The target was a FAS1-like dehydratase domain-containing protein from Chloroflexota, possibly a single domain of it. Its site combined an exposed strand edge with a neighbouring, largely hydrophobic helical surface, bordered by an acidic loop.

Target sequence: MPPPLISSAEIGHEFGPYDVTIPNARAESYAEAVGGDESPAYGDSLAPLMVVAAALTELIEELGLFSGSLQTVHAGQEVNWSRPIKIGEKVDATGRLSAKSVRRGNHFATVSVSYTDENGVEVGTSSTTIIVTGEDL

Starting minibinder, 66 residues: GINIKLDFLFVRKLIEELVKRGIIPKEITPESLKEMFKEIKKVKDFSPEKKRQARLFAVIYLYILD

Structure prediction before any mutation:
């Protein structure tokens, strides 16, 4: 079997673009799930976090991290947004493997993501750091 | 702008403490994340920053696991 992408990809490997637009119905269901009074407290920052989570779902799948033989630690998450994101606003996510190392069977990886609006303007970035171990690496 | 930095290794230790105290179950599921999100507000010996980190973790993972 070929190794999962987290093992075989080189620095500079690109992911996406992924459509990470958050529909109103999804946002309403999600806000209800997190207890409605928290939505006003997180206001504009909740939408960027949903977008980041949508991108992470695609990245985890593409990197092959759903494999039962792998153990993954989500070690860090940075999120930087230039402006609020409106629910329903068209957003694309493009990722790049920006750092990678192996130490005693631990695969350290950082994926940097750029989020662009419908006009191609970057509205935010995120950086995800993970540590992966397992037999198939 | 919005600038967030999450130390998820710290959050994992916080979750382990909540499990040890019997406040949340050990298995991370959408249901346990909803419970964690609600119960963290009540834990008075956690700093506001610890509570914020744990809640933001729950926000992200509720989306992913749903």
């Amino acid at each position: 079997m070929p190794p999962p992408l987290i093992s075989s990809a080189e620095i500079g490997h690109e992911f996406g673009p992924y459509d990470v637009t958050i529909p109103n119905a999804r946002a309403e269901s999600y806000a209800e799930a997190v207890g409605g009074d928290e939505s006003p407290a997180y206001g504009d920052s909740l939408a960027p976090l949903m977008v980041v989570a949508a991108a992470l779902t695609e990245l985890i799948e593409e990197l092959g991290l759903f494999s039962g033989s792998l153990q993954t630690v989500h070690a860090g998450q940075e999120v930087n947004w230039s402006r609020p994101i409106k629910i329903g606003e068209k957003v694309d996510a493009t990722g790049r493997l920006s750092a990678k190392s192996v130490r005693r069977g631990n695969h350290f990886a950082t994926v940097s993501v750029s989020y662009t609006d419908e006009n191609g303007v970057e509205v935010g970035t995120s950086s995800t750091t993970i540590i992966v171990t397992g037999e198939d690496l | 702008g919005i600038n967030i930095k999450l130390d998820f290794l710290f959050v994992r230790k916080l979750i382990e403490e909540l499990v040890k105290r019997g406040i949340i179950p050990k298995e991370i599921t959408p249901e346990s994340l909803k419970e964690m999100f609600k119960e963290i507000k009540k834990v008075k010996d956690f700093s506001p920053e610890k509570k914020r980190q744990a809640r933001l973790f729950a926000v992200i993972y509720l989306y992913i696991l749903d």

Every structure and binding verdict here came from computation, and none from experiment.

In the starting model, binder I2, I4, L6 and F8 formed backbone hydrogen bonds along the target strand at W81, V79, Q77 and A75. The binder's third helix lay across the helical surface, while its second helix reached target A33, V34 and the acidic D37 and E38. Each mutant was compared with the incumbent, the best design up to that point.

The takeaway for I60E was that predicted binding deteriorated. Binder I60, in the third helix, had rested against target L49, and with glutamate there the binder could not be placed reliably. The likely cost was pressing a charged side chain against a hydrophobic surface, where it would lose water without gaining a partner. The starting design remained the incumbent.

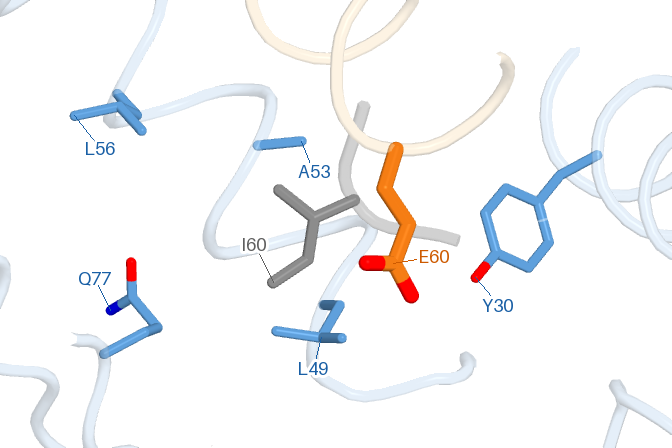
Binder I60E near target L49, A53 and L56, with the old side chain in gray, the new one in orange and target residues in blue. The close-ups each come from a single predicted structure, whose polar contacts are dashed; the text counts only contacts that most of the models share.

L56S+V59K was flagged for a large predicted gain in affinity. In the third helix, binder L56 had leaned on target Y42, and V59 on target L46 and L49. Afterwards S56 only grazed target L49, K59 made a backbone hydrogen bond to target Y30, and the binder strand picked up packing against target P48, V79 and L49. Less bulk at 56 may have let the binder settle differently, and lysine may have suited the nearby acidic loop, but the effects were not separated. This mutant became the incumbent.

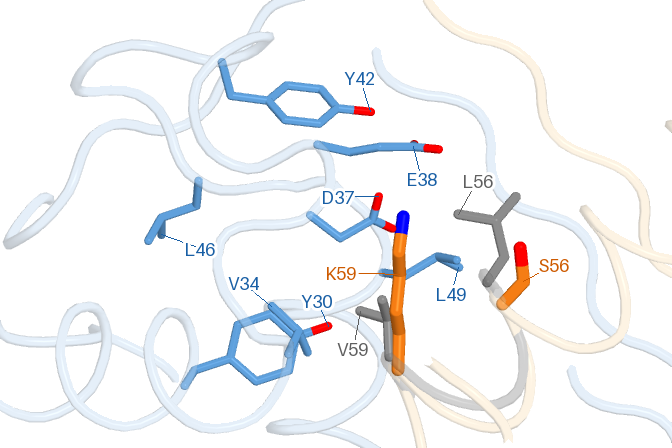
Binder L56S+V59K, with target Y30, D37, E38, Y42, L46 and L49.

As a result of R12V, much of the predicted affinity was lost. Binder R12, in the first helix, had lain against target V73, and the mutant had no dependable bound arrangement. Valine is shorter than arginine and, being branched near the backbone, less suited to a helix, so either lost reach or a weakened helix could have been responsible.

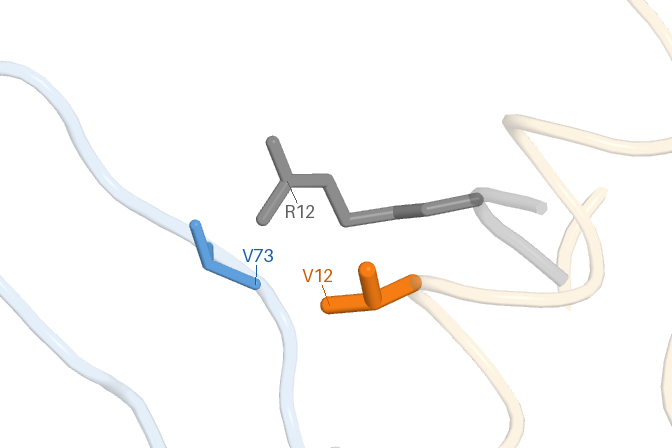
Binder R12V beside target V73.

Following F37P, the modelled complex was less stable. Binder F37, in the second helix, had covered target V34 and D37, whereas proline kept no consistent contact with the target. Besides removing that packing, proline probably disturbed the helix, since it lacks the backbone amide hydrogen that helical bonding uses.

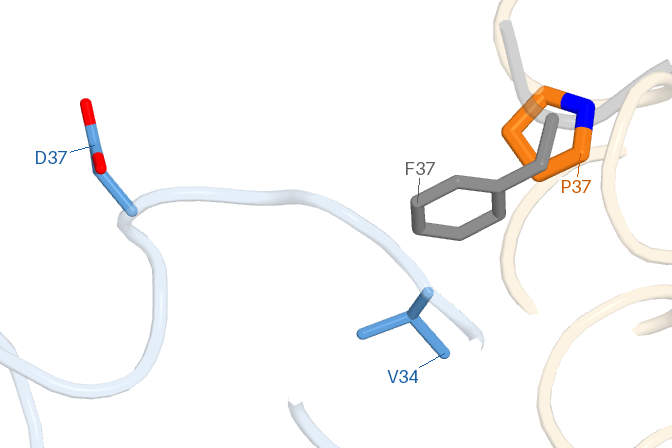
Binder F37P, with target V34 and D37.

For R55E, the takeaway was that predicted binding held steady. Binder R55, in the third helix, had formed salt bridges with target D37 and E38, and glutamate found no lasting partner. That even a charge reversal was tolerated suggested these bridges contributed little, as is common for ion pairs exposed to water. The incumbent kept R55.

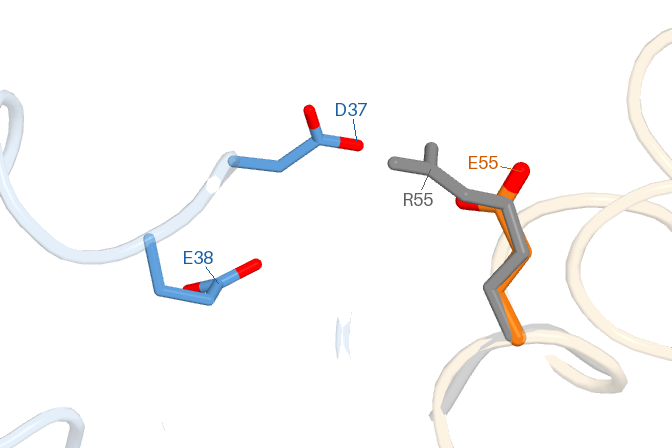
Binder R55E, with target D37 and E38.

K41N was flagged as making no real difference to predicted affinity. Binder K41, in the second helix, had only brushed target D37, and the shorter, neutral asparagine made no persistent contact. There was apparently little to lose at this peripheral position, and the mutation was not carried forward.

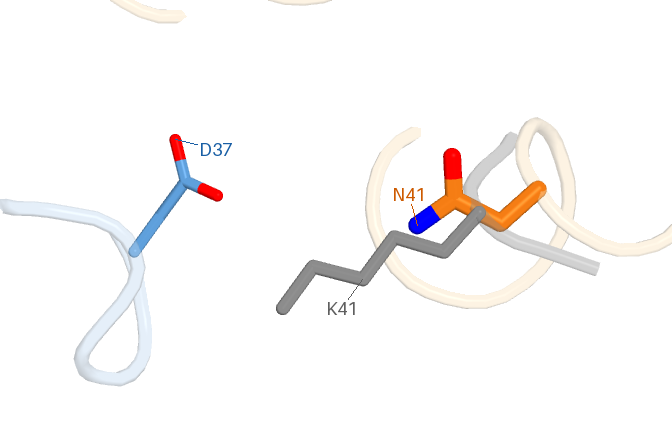
Binder K41N beside target D37.

As a result of K59N, predicted affinity toward the target fell. Asparagine preserved the backbone hydrogen bond from binder position 59 to target Y30, and even added hydrogen bonding and packing with that residue, so the contacts alone did not explain the loss. One possibility was that the long, positive lysine better complemented target D37 and E38. K59 stayed.

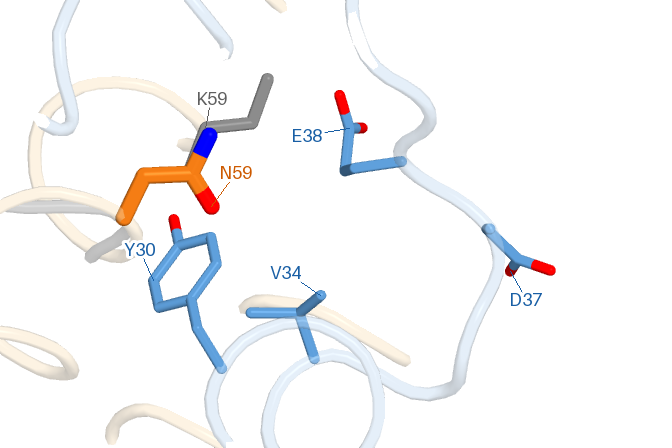
Binder K59N among target Y30, V34, D37 and E38.

Following Y61F, the complex was predicted to be far less stable. Binder Y61, in the third helix, had both packed against target H74 and hydrogen-bonded to it, while the phenylalanine mutant could not be positioned with confidence. Because the two side chains differ only by a hydroxyl, the result pointed to that hydrogen bond as an important anchor.

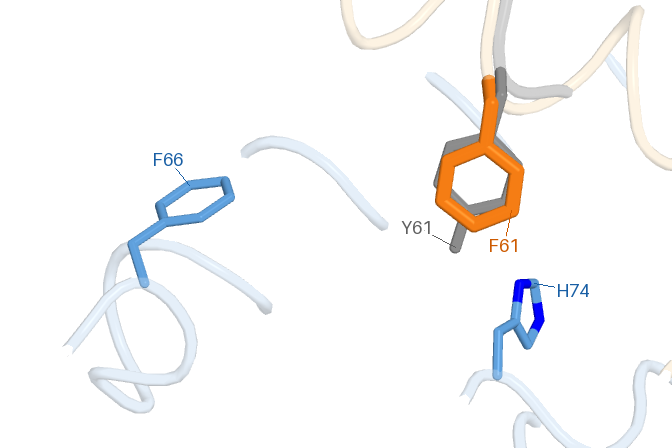
Binder Y61F, with target F66 and H74.

The takeaway for G1W+D7W was weaker predicted binding. At the binder's N terminus, G1 had skimmed target W81 and S82, whereas W1 spread over target Y42, W81, R83 and P84 and made a backbone hydrogen bond with W81. In the binder strand, position 7 stayed at the fringe of target A75, with W7 also grazing G76. The added contacts did not account for the decline. A largely exposed tryptophan may have been a liability, but neither mutation was tested alone, and both were dropped.

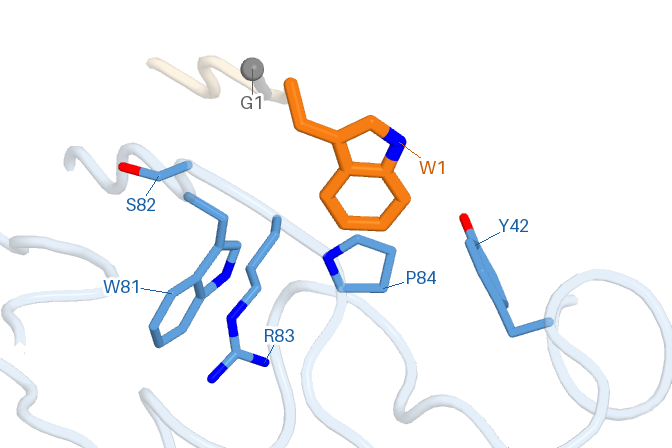
Binder G1W, with target Y42, W81, S82, R83 and P84.

I60A was flagged for a large loss of predicted affinity. In the incumbent, binder I60 sat against target L49 and A53, and with alanine no trustworthy placement emerged. Alanine suits helices and carries no charge, so missing hydrophobic bulk was the likeliest cause. Together with I60E, this suggested that the position needed a side chain both sizeable and nonpolar.

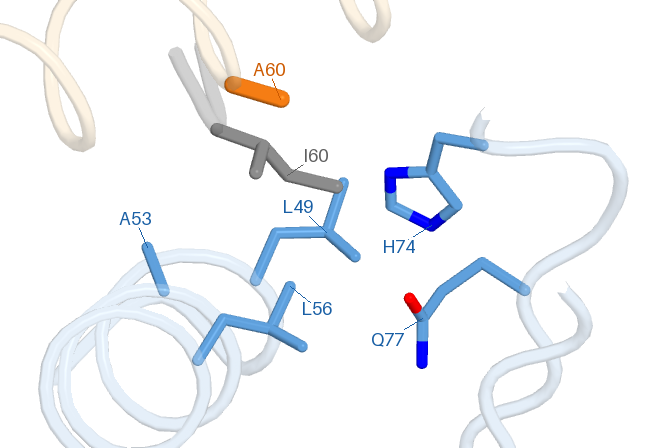
Binder I60A overlaid on the earlier design's pose, with target L49, A53, L56, H74 and Q77.

As a result of I4V, computed affinity was lower. Binder I4, in the strand, had nestled against target L49 and V79. Valine kept the backbone hydrogen bond with V79 but packed against target Y42 instead. Along the same strand, binder I2 lost its contact with target P48, K5 its salt bridge with target E78, and L6 its contact with target L49. Removing a single carbon seemed enough to loosen the strand's side-chain fit, and I4 was retained.

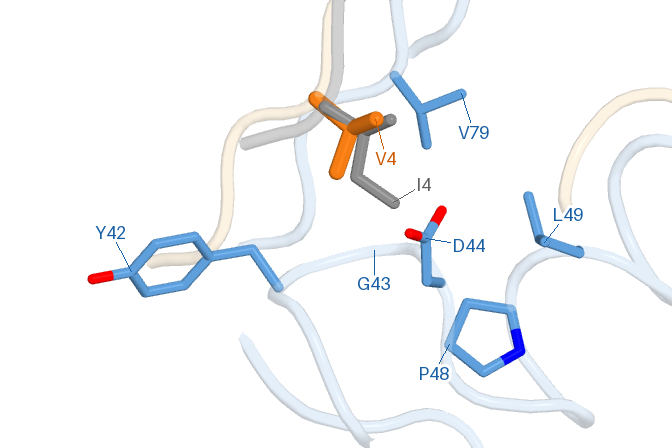
Binder I4V, with target Y42, P48, L49 and V79.

Following S56G, the modelled complex was more stable. Glycine, like serine, made only glancing contact with target L49, and the differences appeared elsewhere. Binder I2 gained packing with target W81, K59 with target L49 and I60 with target Q77, although binder L6 lost its packing with Q77. Glycine usually costs helix stability, but here the absence of a side chain may have let the third helix sit closer. This mutant became the incumbent.

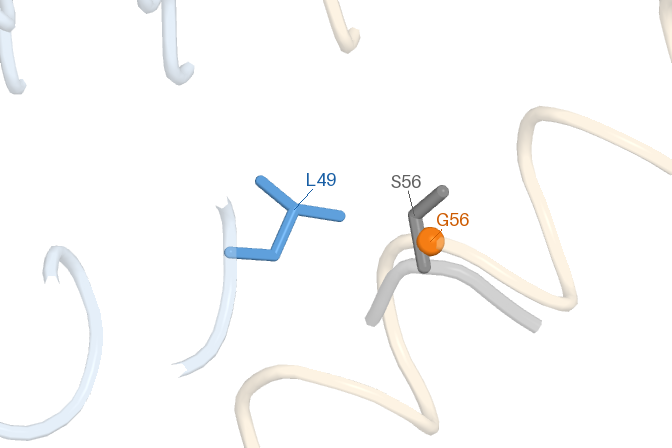
Binder S56G beside target L49.

For I4L+F37Q, the takeaway was that predicted binding deteriorated sharply. Binder L4 held the backbone hydrogen bond with target V79 but lost isoleucine's packing against target P48, L49 and V79. In the second helix, polar Q37 only brushed target A33 and V34, where phenylalanine had rested on V34. Hydrophobic contact thinned at both positions, so the loss could not be assigned to either mutation.

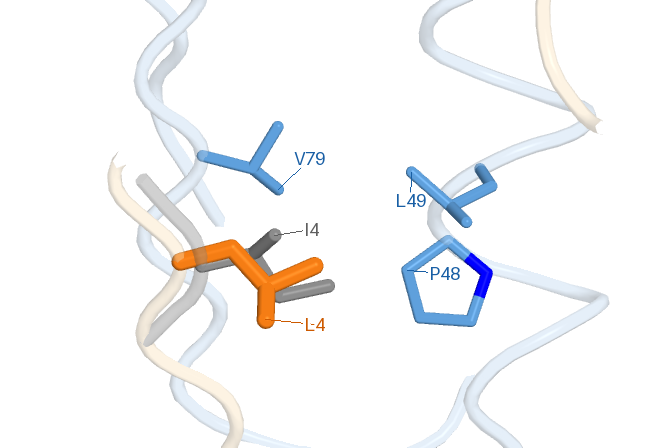
Binder I4L, with target P48, L49 and V79.

K5R+Y63Q was flagged for a steep drop in predicted affinity. Binder K5 had lain against target E78, while binder Y63 had fitted among target R26, Y30, M50, A53 and A54, with a backbone hydrogen bond to R26. The mutant gave no reliable binding geometry. Losing the aromatic ring from that pocket was a more plausible cause than exchanging one positive residue for another, though no single mutant confirmed it.

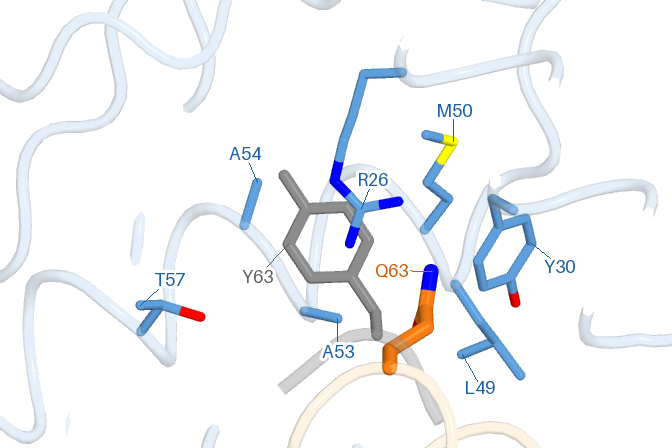
Binder Y63Q overlaid on the earlier design's pose, with target R26, Y30, M50, A53 and A54.

As a result of F37L, predicted affinity toward the target rose. Binder L37 packed against target V34 just as phenylalanine had, and a salt bridge between binder K41 and target D37 disappeared, so the contacts offered no clear explanation. Leucine is hydrophobic and favors helices, a combination that may have served better than the bulkier phenylalanine, helix-breaking proline or polar glutamine. The mutation was carried into a new incumbent.

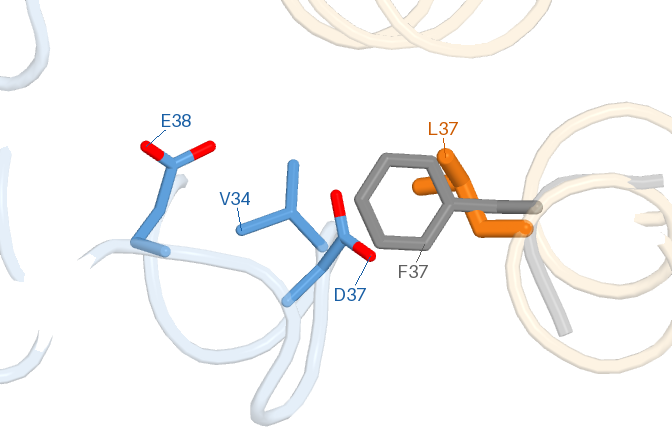
Binder F37L, with target V34, D37 and E38.

Following N3I+L9I, the complex was predicted to be about equally stable. Binder position 3, in the strand, remained marginal to target V79 and N80. In the first helix, binder I9 kept leucine's backbone hydrogen bond and packing with target A75 but no longer reached target I131. Both mutations appeared tolerated, although opposing effects could have cancelled, and neither was kept.

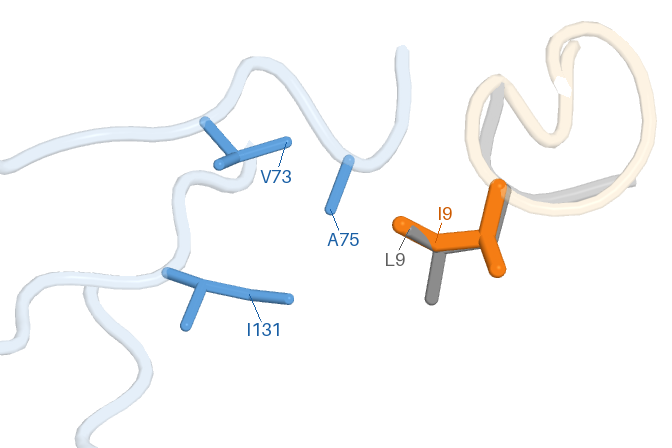
Binder L9I, with target V73, A75 and I131.

The best design overall was F37L+L56G+V59K relative to the start, with position 56 having passed through serine. It ranked far above the starting design in predicted binding, and its interface was modelled with confidence.

Final sequence: GINIKLDFLFVRKLIEELVKRGIIPKEITPESLKEMLKEIKKVKDFSPEKKRQARGFAKIYLYILD

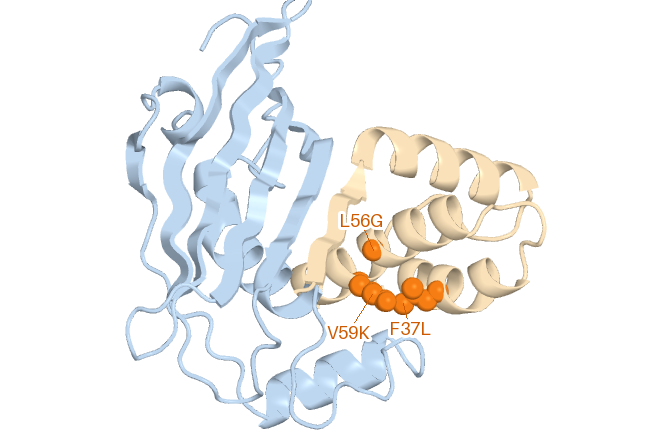
The whole final complex, with the target in pale blue, the binder in pale orange and side chains that differ from the start as orange spheres.

Overall, the predictions favored a binder that paired its backbone with the target strand from A75 to W81 and laid a helix over the adjoining hydrophobic surface. On the binder strand, they preferred isoleucine at position 4, against target L49. On the third helix, they favored a large nonpolar residue at 60 and tyrosine at 61, with its hydroxyl available to target H74. They probably also favored an aromatic residue at 63, between target Y30, M50 and A54. Lysine did best at binder position 59, where it bridged to target D37 and E38 in the final model, and glycine did best at 56. Elsewhere on the binder, leucine at 37 suited target V34, and arginine at 12 was much preferred to valine beside target V73.

The predictions argued against making binder position 60 acidic or small, removing the hydroxyl at 61, shortening the side chains at 4 or 59, and placing proline at 37. They gave no reward for tryptophans added together at 1 and 7, and were largely indifferent to the changes tried at 3, 9, 41 and 55. Well-fitted side chains at the core of the site appeared to matter more than peripheral salt bridges or extra contact at its edge.